# Tuning a minibinder against a VOC family protein

Target, a VOC family protein from Microbacteriaceae: MTDDFEGTLAVFAAAGVRWSSVTRPVARLEAADGRVGEHPVSYAAAVGGEPRIKVISAASGSVFVPVVAGPGVLAVHHLSYWVADVEVATAALVGAGWVVEATGLDADDSVRYRYLVHPLAGRIELGLEANRAEFDAWADSPA

Starting binder, 79 residues: MAISERERRRRERAAKNFRRLIEFVRRLAKPQQKFLAEVGFDNLPPTTTVHVFLSPGSSPSPRKVFSDGDLSRFVLRLD

The site combines exposed strand edges with hydrophobic patches. The binder's first helix covers target Phe12, Pro51, Ile53, Leu79, Tyr81 and Leu93. Its first strand pairs with the target backbone around Lys54 and His78, and its second pairs at Leu74.

All structures and binding effects here are computed estimates, plausible but unmeasured. Each mutant carries binder replacements made on the reference, the best design so far.

## Mutant 1

Does p.Arg11Lys/p.Leu44Arg/p.Phe53Arg make the binder less effective?

Result: No, predicted binding is about equal, so the reference stays. Binder Lys11 still meets target Ala14, while Arg44 leaves target Val83. Binder Arg53 trades target Ile56, Phe64, Ala75 and His77 for Pro66, suggesting that the aromatic ring is dispensable in this pose.

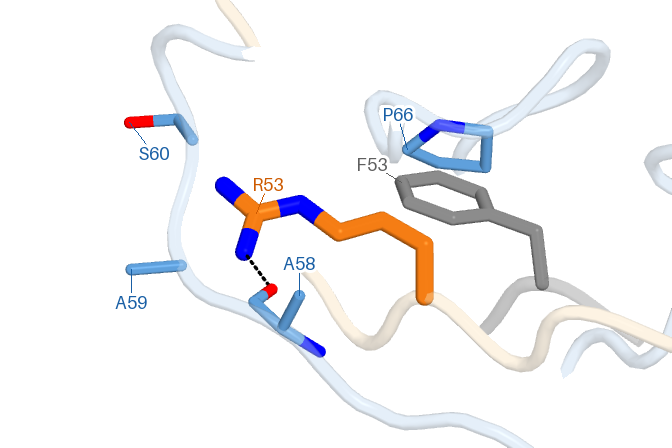
p.Phe53Arg near target Ala58 and Pro66, with the old side chain gray, the new orange and target residues blue. Each close-up shows one of several predicted models, with close polar atoms joined by dashes; the description keeps to bonds found in a majority of the models.

## Mutant 2

May I ask whether p.Phe53Leu/p.Leu54Tyr/p.Asp70Glu is bad news for binding?

Result: Neither good nor bad, as modelled; the reference stands. Binder Leu53 moves to target Pro66, and Tyr54 gives up leucine's packing around target Phe5 and Leu74. Binder position 70 has no lasting contact either way. The contacts leave this tolerance unexplained.

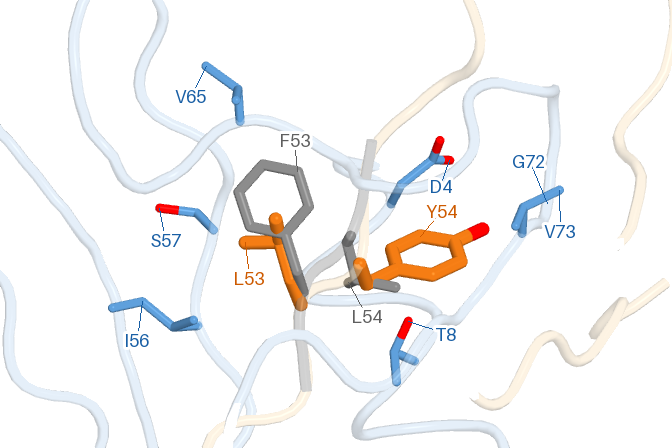
p.Phe53Leu/p.Leu54Tyr near target Asp4, Thr8, Ile56 and Val73.

## Mutant 3

Does p.Leu36Val/p.Thr49Glu/p.Ser59Val weaken or strengthen the grip?

Result: It weakens the predicted grip and is dropped. Binder Glu49 loses threonine's backbone bond to target Ser80, Val36 exchanges target Tyr81 and Leu93 for Trp98, and Val59 leaves target Ala69. Poorer strand pairing and thinner helix packing may both contribute.

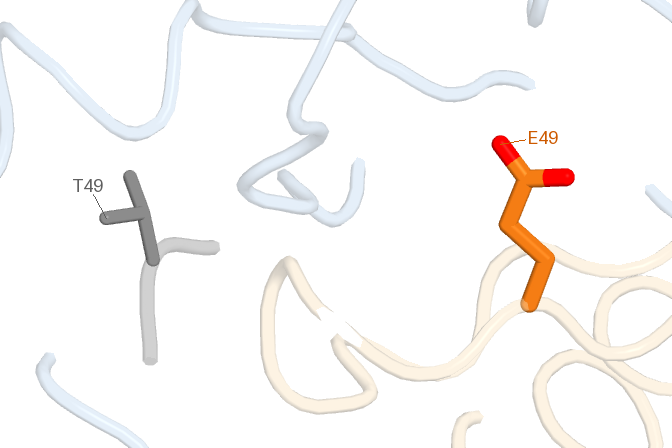
p.Thr49Glu, overlaid, with no target residue near enough to draw.

## Mutant 4

Any binding benefit from p.Glu12Arg/p.Thr48Ala/p.Leu54Pro?

Result: Yes, a predicted benefit, and all three replacements enter the reference. The pose shifts: binder Ala48 loses threonine's hydrogen bond to target Trp82 but pairs with both target Arg52 and Lys54, formerly binder Val50's role. The strand apparently slides by two residues. Binder Pro54, lacking an amide hydrogen, drops leucine's backbone bond to target Ile56 and may encourage that slide. Binder position 12 stays out of contact. No replacement is tested alone.

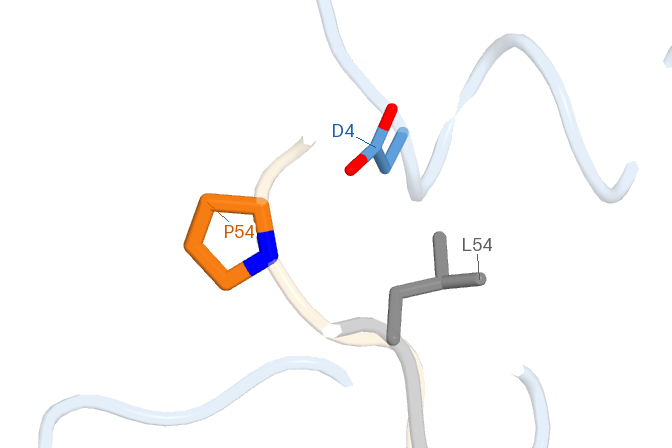
p.Leu54Pro, overlaid, beside target Asp4.

## Mutant 5

Is the binder less effective with p.Phe18Ile/p.Leu36Tyr/p.Ser72Leu?

Result: Yes, far less by prediction, and the mutant is discarded. No reliable pose emerges, so the new contacts are unknown. Binder Ile18 may underfill phenylalanine's place against target Phe12, Val17 and Ile53, while Tyr36 may crowd target Tyr81 and Leu93. The reference's Ser72 only grazes the target.

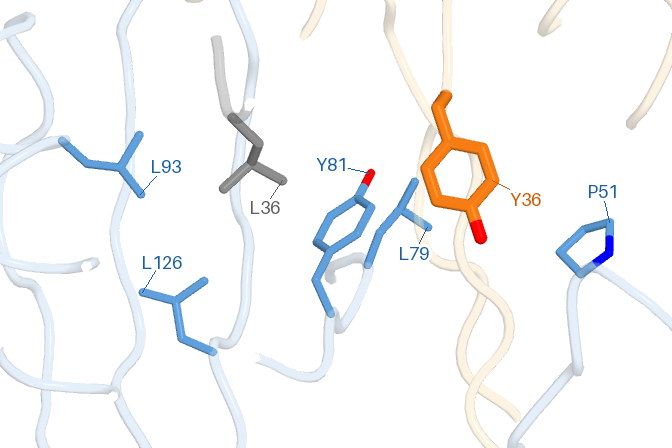
p.Leu36Tyr, laid onto the reference pose, near target Leu79, Tyr81 and Leu93.

## Mutant 6

Might p.His51Phe/p.Arg73Tyr/p.Leu78Met be bad news for binding?

Result: Predicted binding hardly moves, and the reference remains. Binder Phe51 keeps its backbone bond to target Ala75 and adds target Phe64 and His77. Binder Tyr73 swaps target Val68 for Val67, and Met78 swaps target Thr8 for Val11. Packing lost elsewhere may offset any gain.

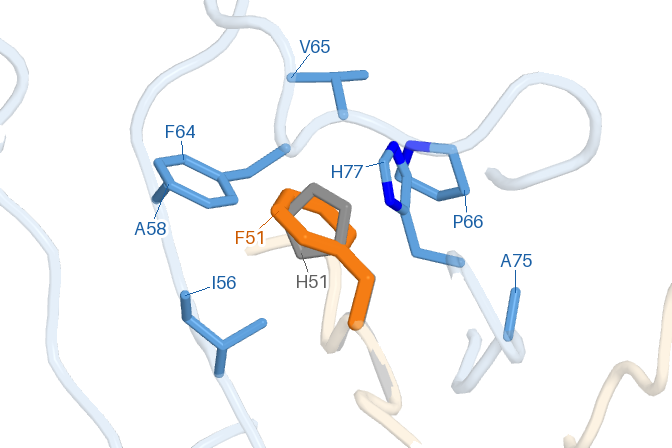
p.His51Phe among target Ile56, Phe64, Ala75 and His77.

## Mutant 7

Could you advise whether p.Gln32Ile/p.Thr47Ile/p.Ser72Tyr loosens or tightens the grip?

Result: Neither; the computed grip is similar, and nothing carries forward. Binder Ile32 cannot form glutamine's hydrogen bonds to target Tyr81, Ala121 and Arg123. In possible compensation, binder Ile47 adds target Trp82 and Phe135, while Tyr72 reaches target His77 and His78 and bonds to the Arg123 backbone.

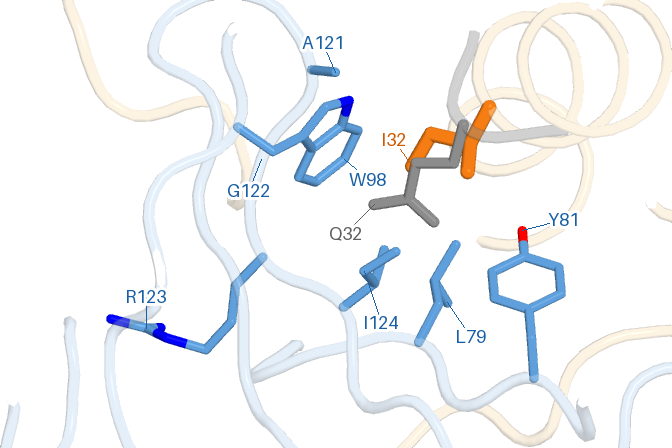
p.Gln32Ile near target Tyr81, Ala121, Arg123 and Ile124.

## Mutant 8

Any gain from p.Ile22Leu/p.Phe41Ile/p.His51Phe?

Result: No predicted benefit or harm, so the reference holds. Binder Leu22 still covers target Pro51 and Ile53, and Ile41 trades target Val83 for Leu93. Binder Phe51 again adds target Phe64 and His77 without an evident payoff.

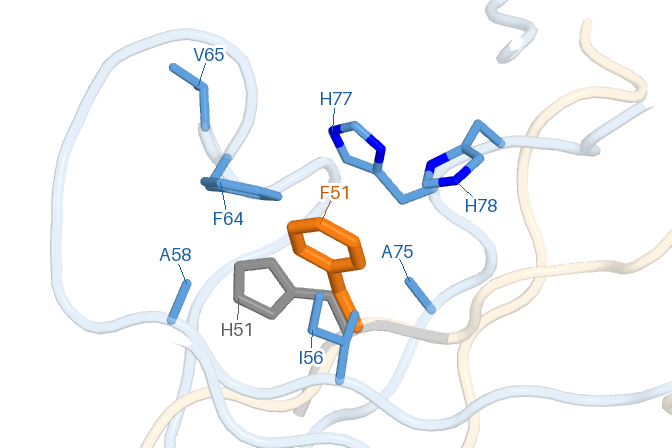
p.His51Phe beside target Ile56, Phe64 and His77.

## Mutant 9

Does p.Phe35Asn/p.Ser55Asn/p.Val75Ile render the binder less effective?

Result: No, it is modelled as about equally effective and is not adopted. Binder Asn35 loses much of phenylalanine's packing but hydrogen-bonds to target Trp98, perhaps compensating. Binder Asn55 gains a backbone bond to target Asp4, and Ile75 moves from target Val73 to Val68.

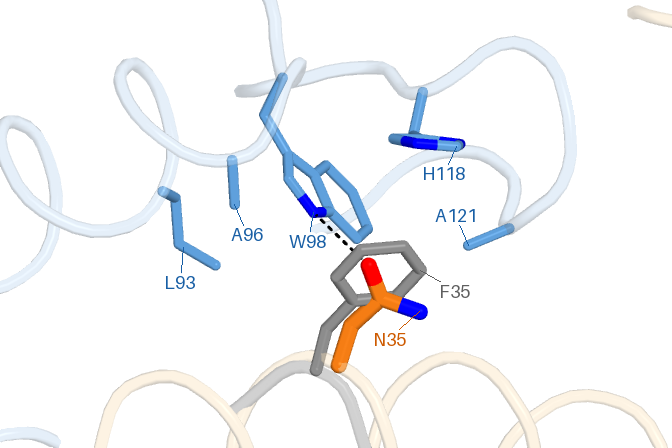
p.Phe35Asn near target Ala96, Trp98 and His118.

## Mutant 10

May I ask whether p.Ile22Arg/p.Val52Ala/p.Ser55Gly spells trouble for binding?

Result: No, the prediction is good news, and this becomes the reference. Binder Arg22 retains packing against target Pro51 and Ile53 while bonding to the backbone of target Gly48, Gly49 and Pro51. Its long stem and hydrogen-donating tip plausibly suit this loop. Binder Ala52 sheds some packing but stays paired with target Ile56, and Gly55 gains a backbone bond to target Thr2. The credit cannot be divided.

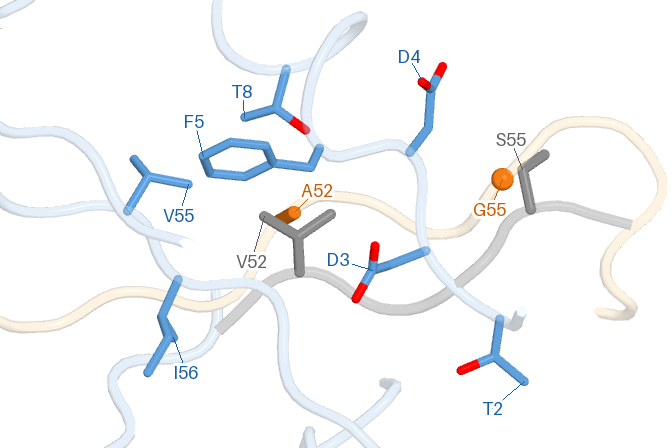
p.Val52Ala/p.Ser55Gly near target Thr2, Asp3, Phe5 and Ile56.

## Mutant 11

Is the grip weaker or stronger with p.His51Glu/p.Ala52Val/p.Phe66Ala?

Result: Weaker, as computed, so the reference stays. Binder Glu51 keeps its backbone bond but loses packing against target Pro66 and Ala75, and Ala66 leaves target Val67. Removing these rings may outweigh the packing that binder Val52 regains.

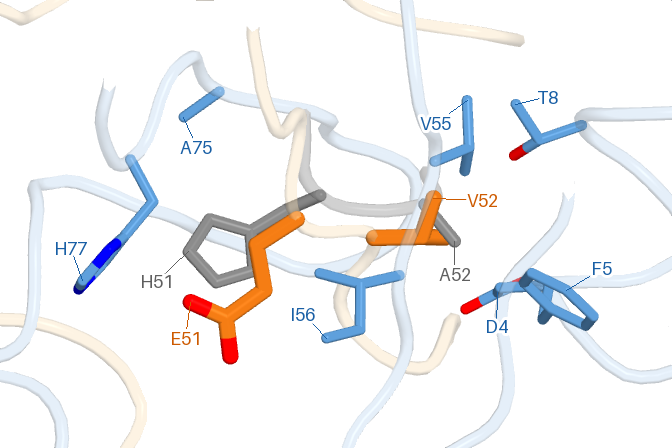
p.His51Glu/p.Ala52Val near target Phe5, Ile56, Ala75 and His77.

## Mutant 12

Any binding benefit from p.Val25Asp/p.Leu71Trp/p.Arg77Lys?

Result: None; it is a large predicted liability and is dropped. Binder Asp25 loses valine's hold on target Pro51 and Leu79, and the pose shifts. Burying a charge there is probably costly. Binder Trp71 gains target Gly122, while position 77 remains marginal.

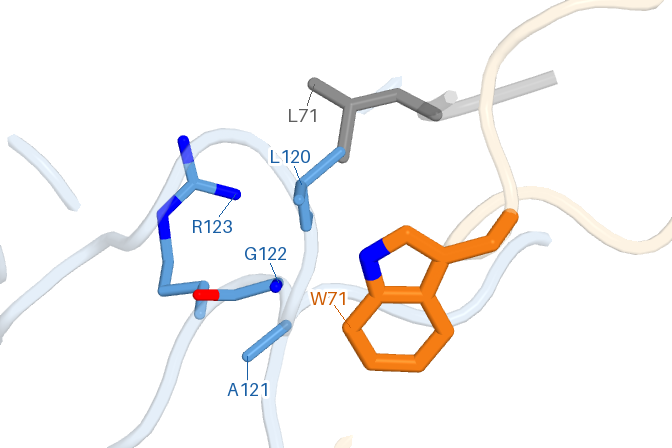
p.Leu71Trp, overlaid, beside target Leu120 through Arg123.

## Mutant 13

Does p.Phe35Leu/p.Gly55Lys/p.Val65Ile make binding less effective?

Result: No, predicted binding is comparable; the reference stands. Binder Leu35 keeps target Trp98 and His118 but loses Ala96 and Ala121. Binder Lys55 preserves the bond to target Thr2, which therefore seems not to require glycine. Binder Ile65 moves from target Val67 to Leu29, Ala31 and Val63.

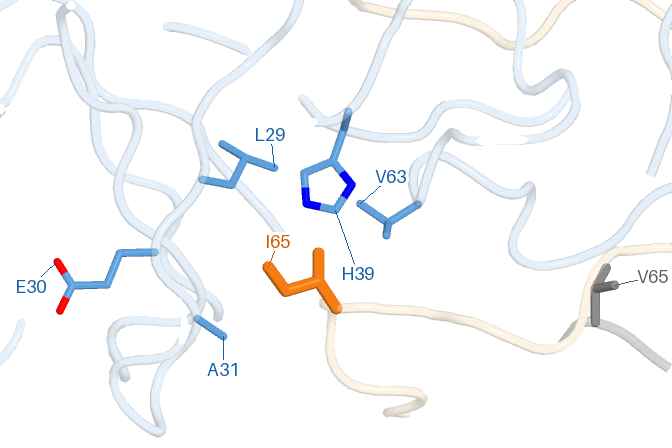
p.Val65Ile, overlaid, near target Leu29, Ala31 and Val63.

## Mutant 14

Would p.Leu44Trp/p.Thr47Asp/p.Thr49Tyr be bad news for binding?

Result: Yes, very bad in the prediction, and it is set aside. The pose shifts, and binder Trp44 leaves target Tyr81. Binder positions 47 and 49 lose all lasting contact, including pairing with target Ser80, His77 and His78. Compact, strand-favoring threonines probably fit better than aspartate or bulky tyrosine.

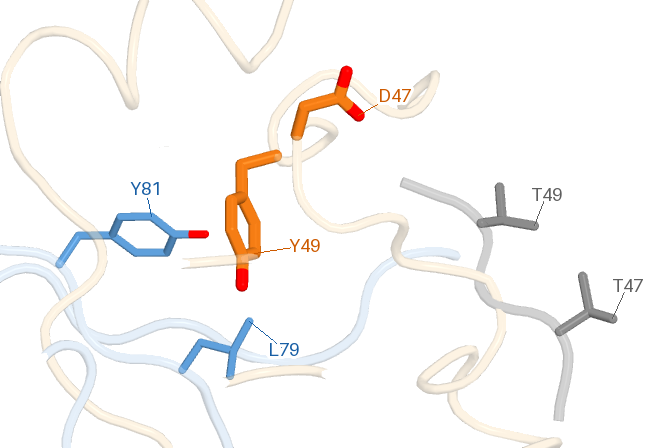
p.Thr47Asp/p.Thr49Tyr, overlaid, with target Leu79 and Tyr81.

## Mutant 15

Does p.Phe35Leu/p.Ala48Leu/p.Leu78Ala weaken or strengthen the hold?

Result: It greatly weakens the predicted hold and is discarded. Binder Ala78 loses leucine's anchorage on target Gly72 through Leu74. Binder Leu48 stays paired and adds target Ile53 and Val76, but may crowd the helix, since binder Val25 leaves target Leu79. Binder Leu35, tolerated with the same contacts in mutant 13, is a less likely cause.

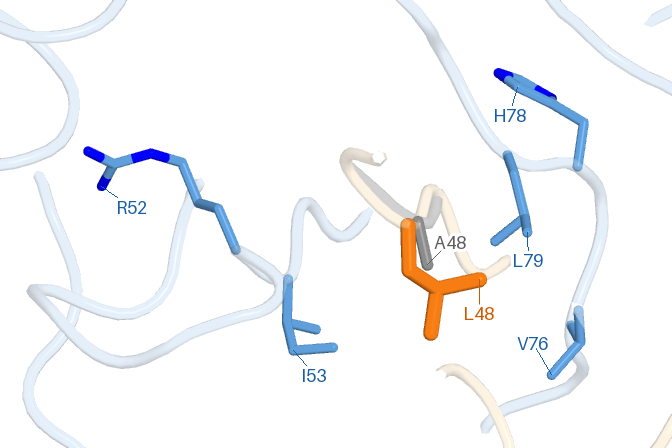
p.Ala48Leu among target Ile53, Val76 and Leu79.

## Mutant 16

Any gain from p.Val50Ile/p.Phe53Gln/p.Ser58Leu?

Result: None; it is a predicted liability, and the reference remains. Binder Gln53 abandons target Asp4, Thr8, Phe12 and Leu74 for Gly70. Since the strand slid, phenylalanine has acquired a hydrophobic seat that glutamine probably suits poorly. Binder Ile50 adds target Val76, while position 58 stays peripheral.

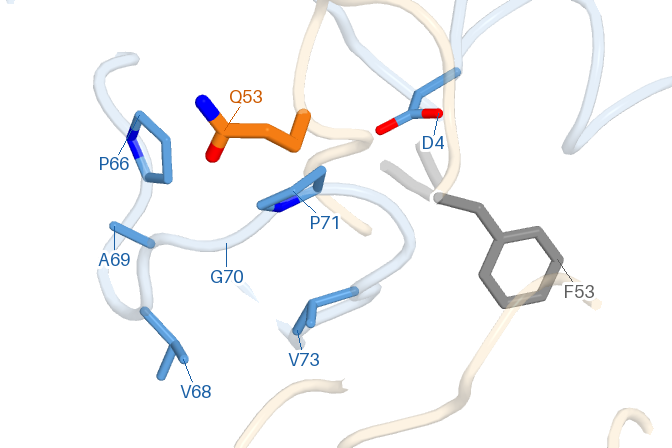
p.Phe53Gln, overlaid, near target Asp4, Gly70 and Val73.

## Mutant 17

Is the binder less effective with p.Ala15Leu/p.Leu44Phe/p.Phe53Met?

Result: Yes, as modelled, so it is dropped. Binder Met53 also vacates that seat, moving to target Pro66 and Val73, which suggests that hydrophobicity alone is insufficient. Binder Phe44 switches from target Tyr81 to Trp82, and binder position 15 still only brushes the surface.

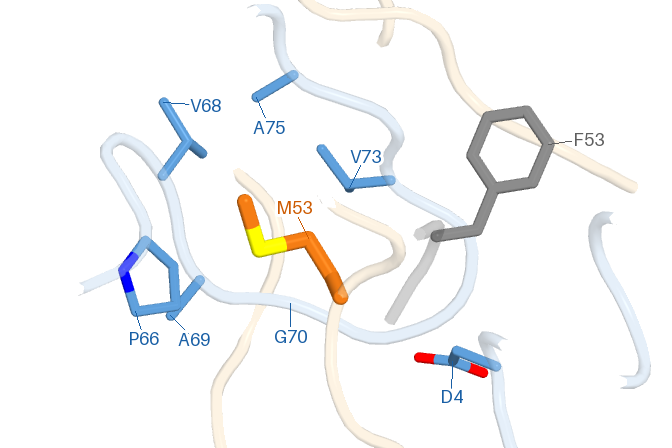
p.Phe53Met near target Pro66, Val73 and Ala75.

## Mutant 18

May I ask whether p.Arg11Leu/p.Val39Ile/p.Ala48Gly is bad news for binding?

Result: Yes, predicted binding suffers, and the reference stays. Binder Gly48 remains paired but loses alanine's contact with target Leu79, and its flexibility may loosen the strand. Binder Leu11 keeps target Ala14, and Ile39 adds target Leu93. Elsewhere, binder Arg22 loses its bonds to target Gly48 and Gly49.

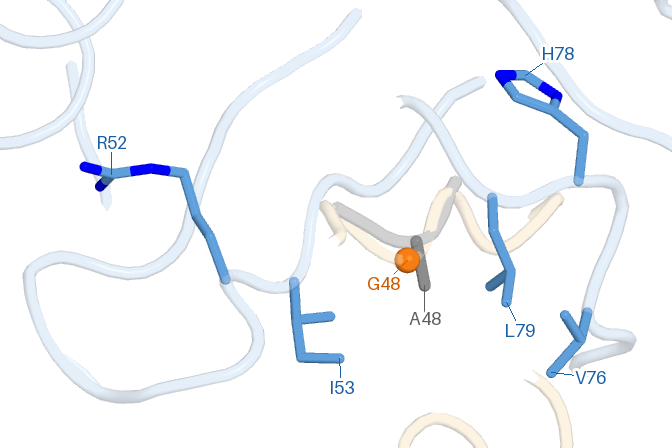
p.Ala48Gly near target Arg52, Ile53 and Leu79.

## What this target wants

The best design is mutant 10, carrying p.Glu12Arg/p.Ile22Arg/p.Thr48Ala/p.Val52Ala/p.Leu54Pro/p.Ser55Gly. It is predicted to bind far better than the start, with a confidently modelled interface.

Its sequence: MAISERERRRRRRAAKNFRRLREFVRRLAKPQQKFLAEVGFDNLPPTATVHAFPGPGSSPSPRKVFSDGDLSRFVLRLD

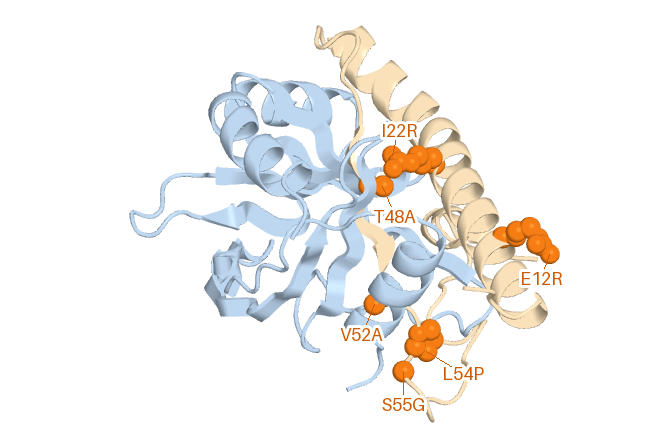
The final complex, target pale blue and binder pale orange, with replaced side chains as orange spheres.

The predictions favor a binder strand, around positions 47–52, paired with target backbone on both sides. They prefer threonine at 47 and 49 and alanine at 48, where mutants carrying leucine or glycine fare worse. In this register, they favor binder Phe53 against target Phe12 and Leu74, with binder Leu78 anchored nearby.

On the binder helix, they favor hydrophobic Phe18, Val25 and Leu36, plus Arg22 reaching the target's loop backbone. Binder positions 35 and 55 appear tolerant.

They disfavor acidic residues at binder 25, 47, 49 and 51, bulk at 48 and 49, and trimming Leu78 to alanine. Because replacements come in groups, each single-position preference remains an inference.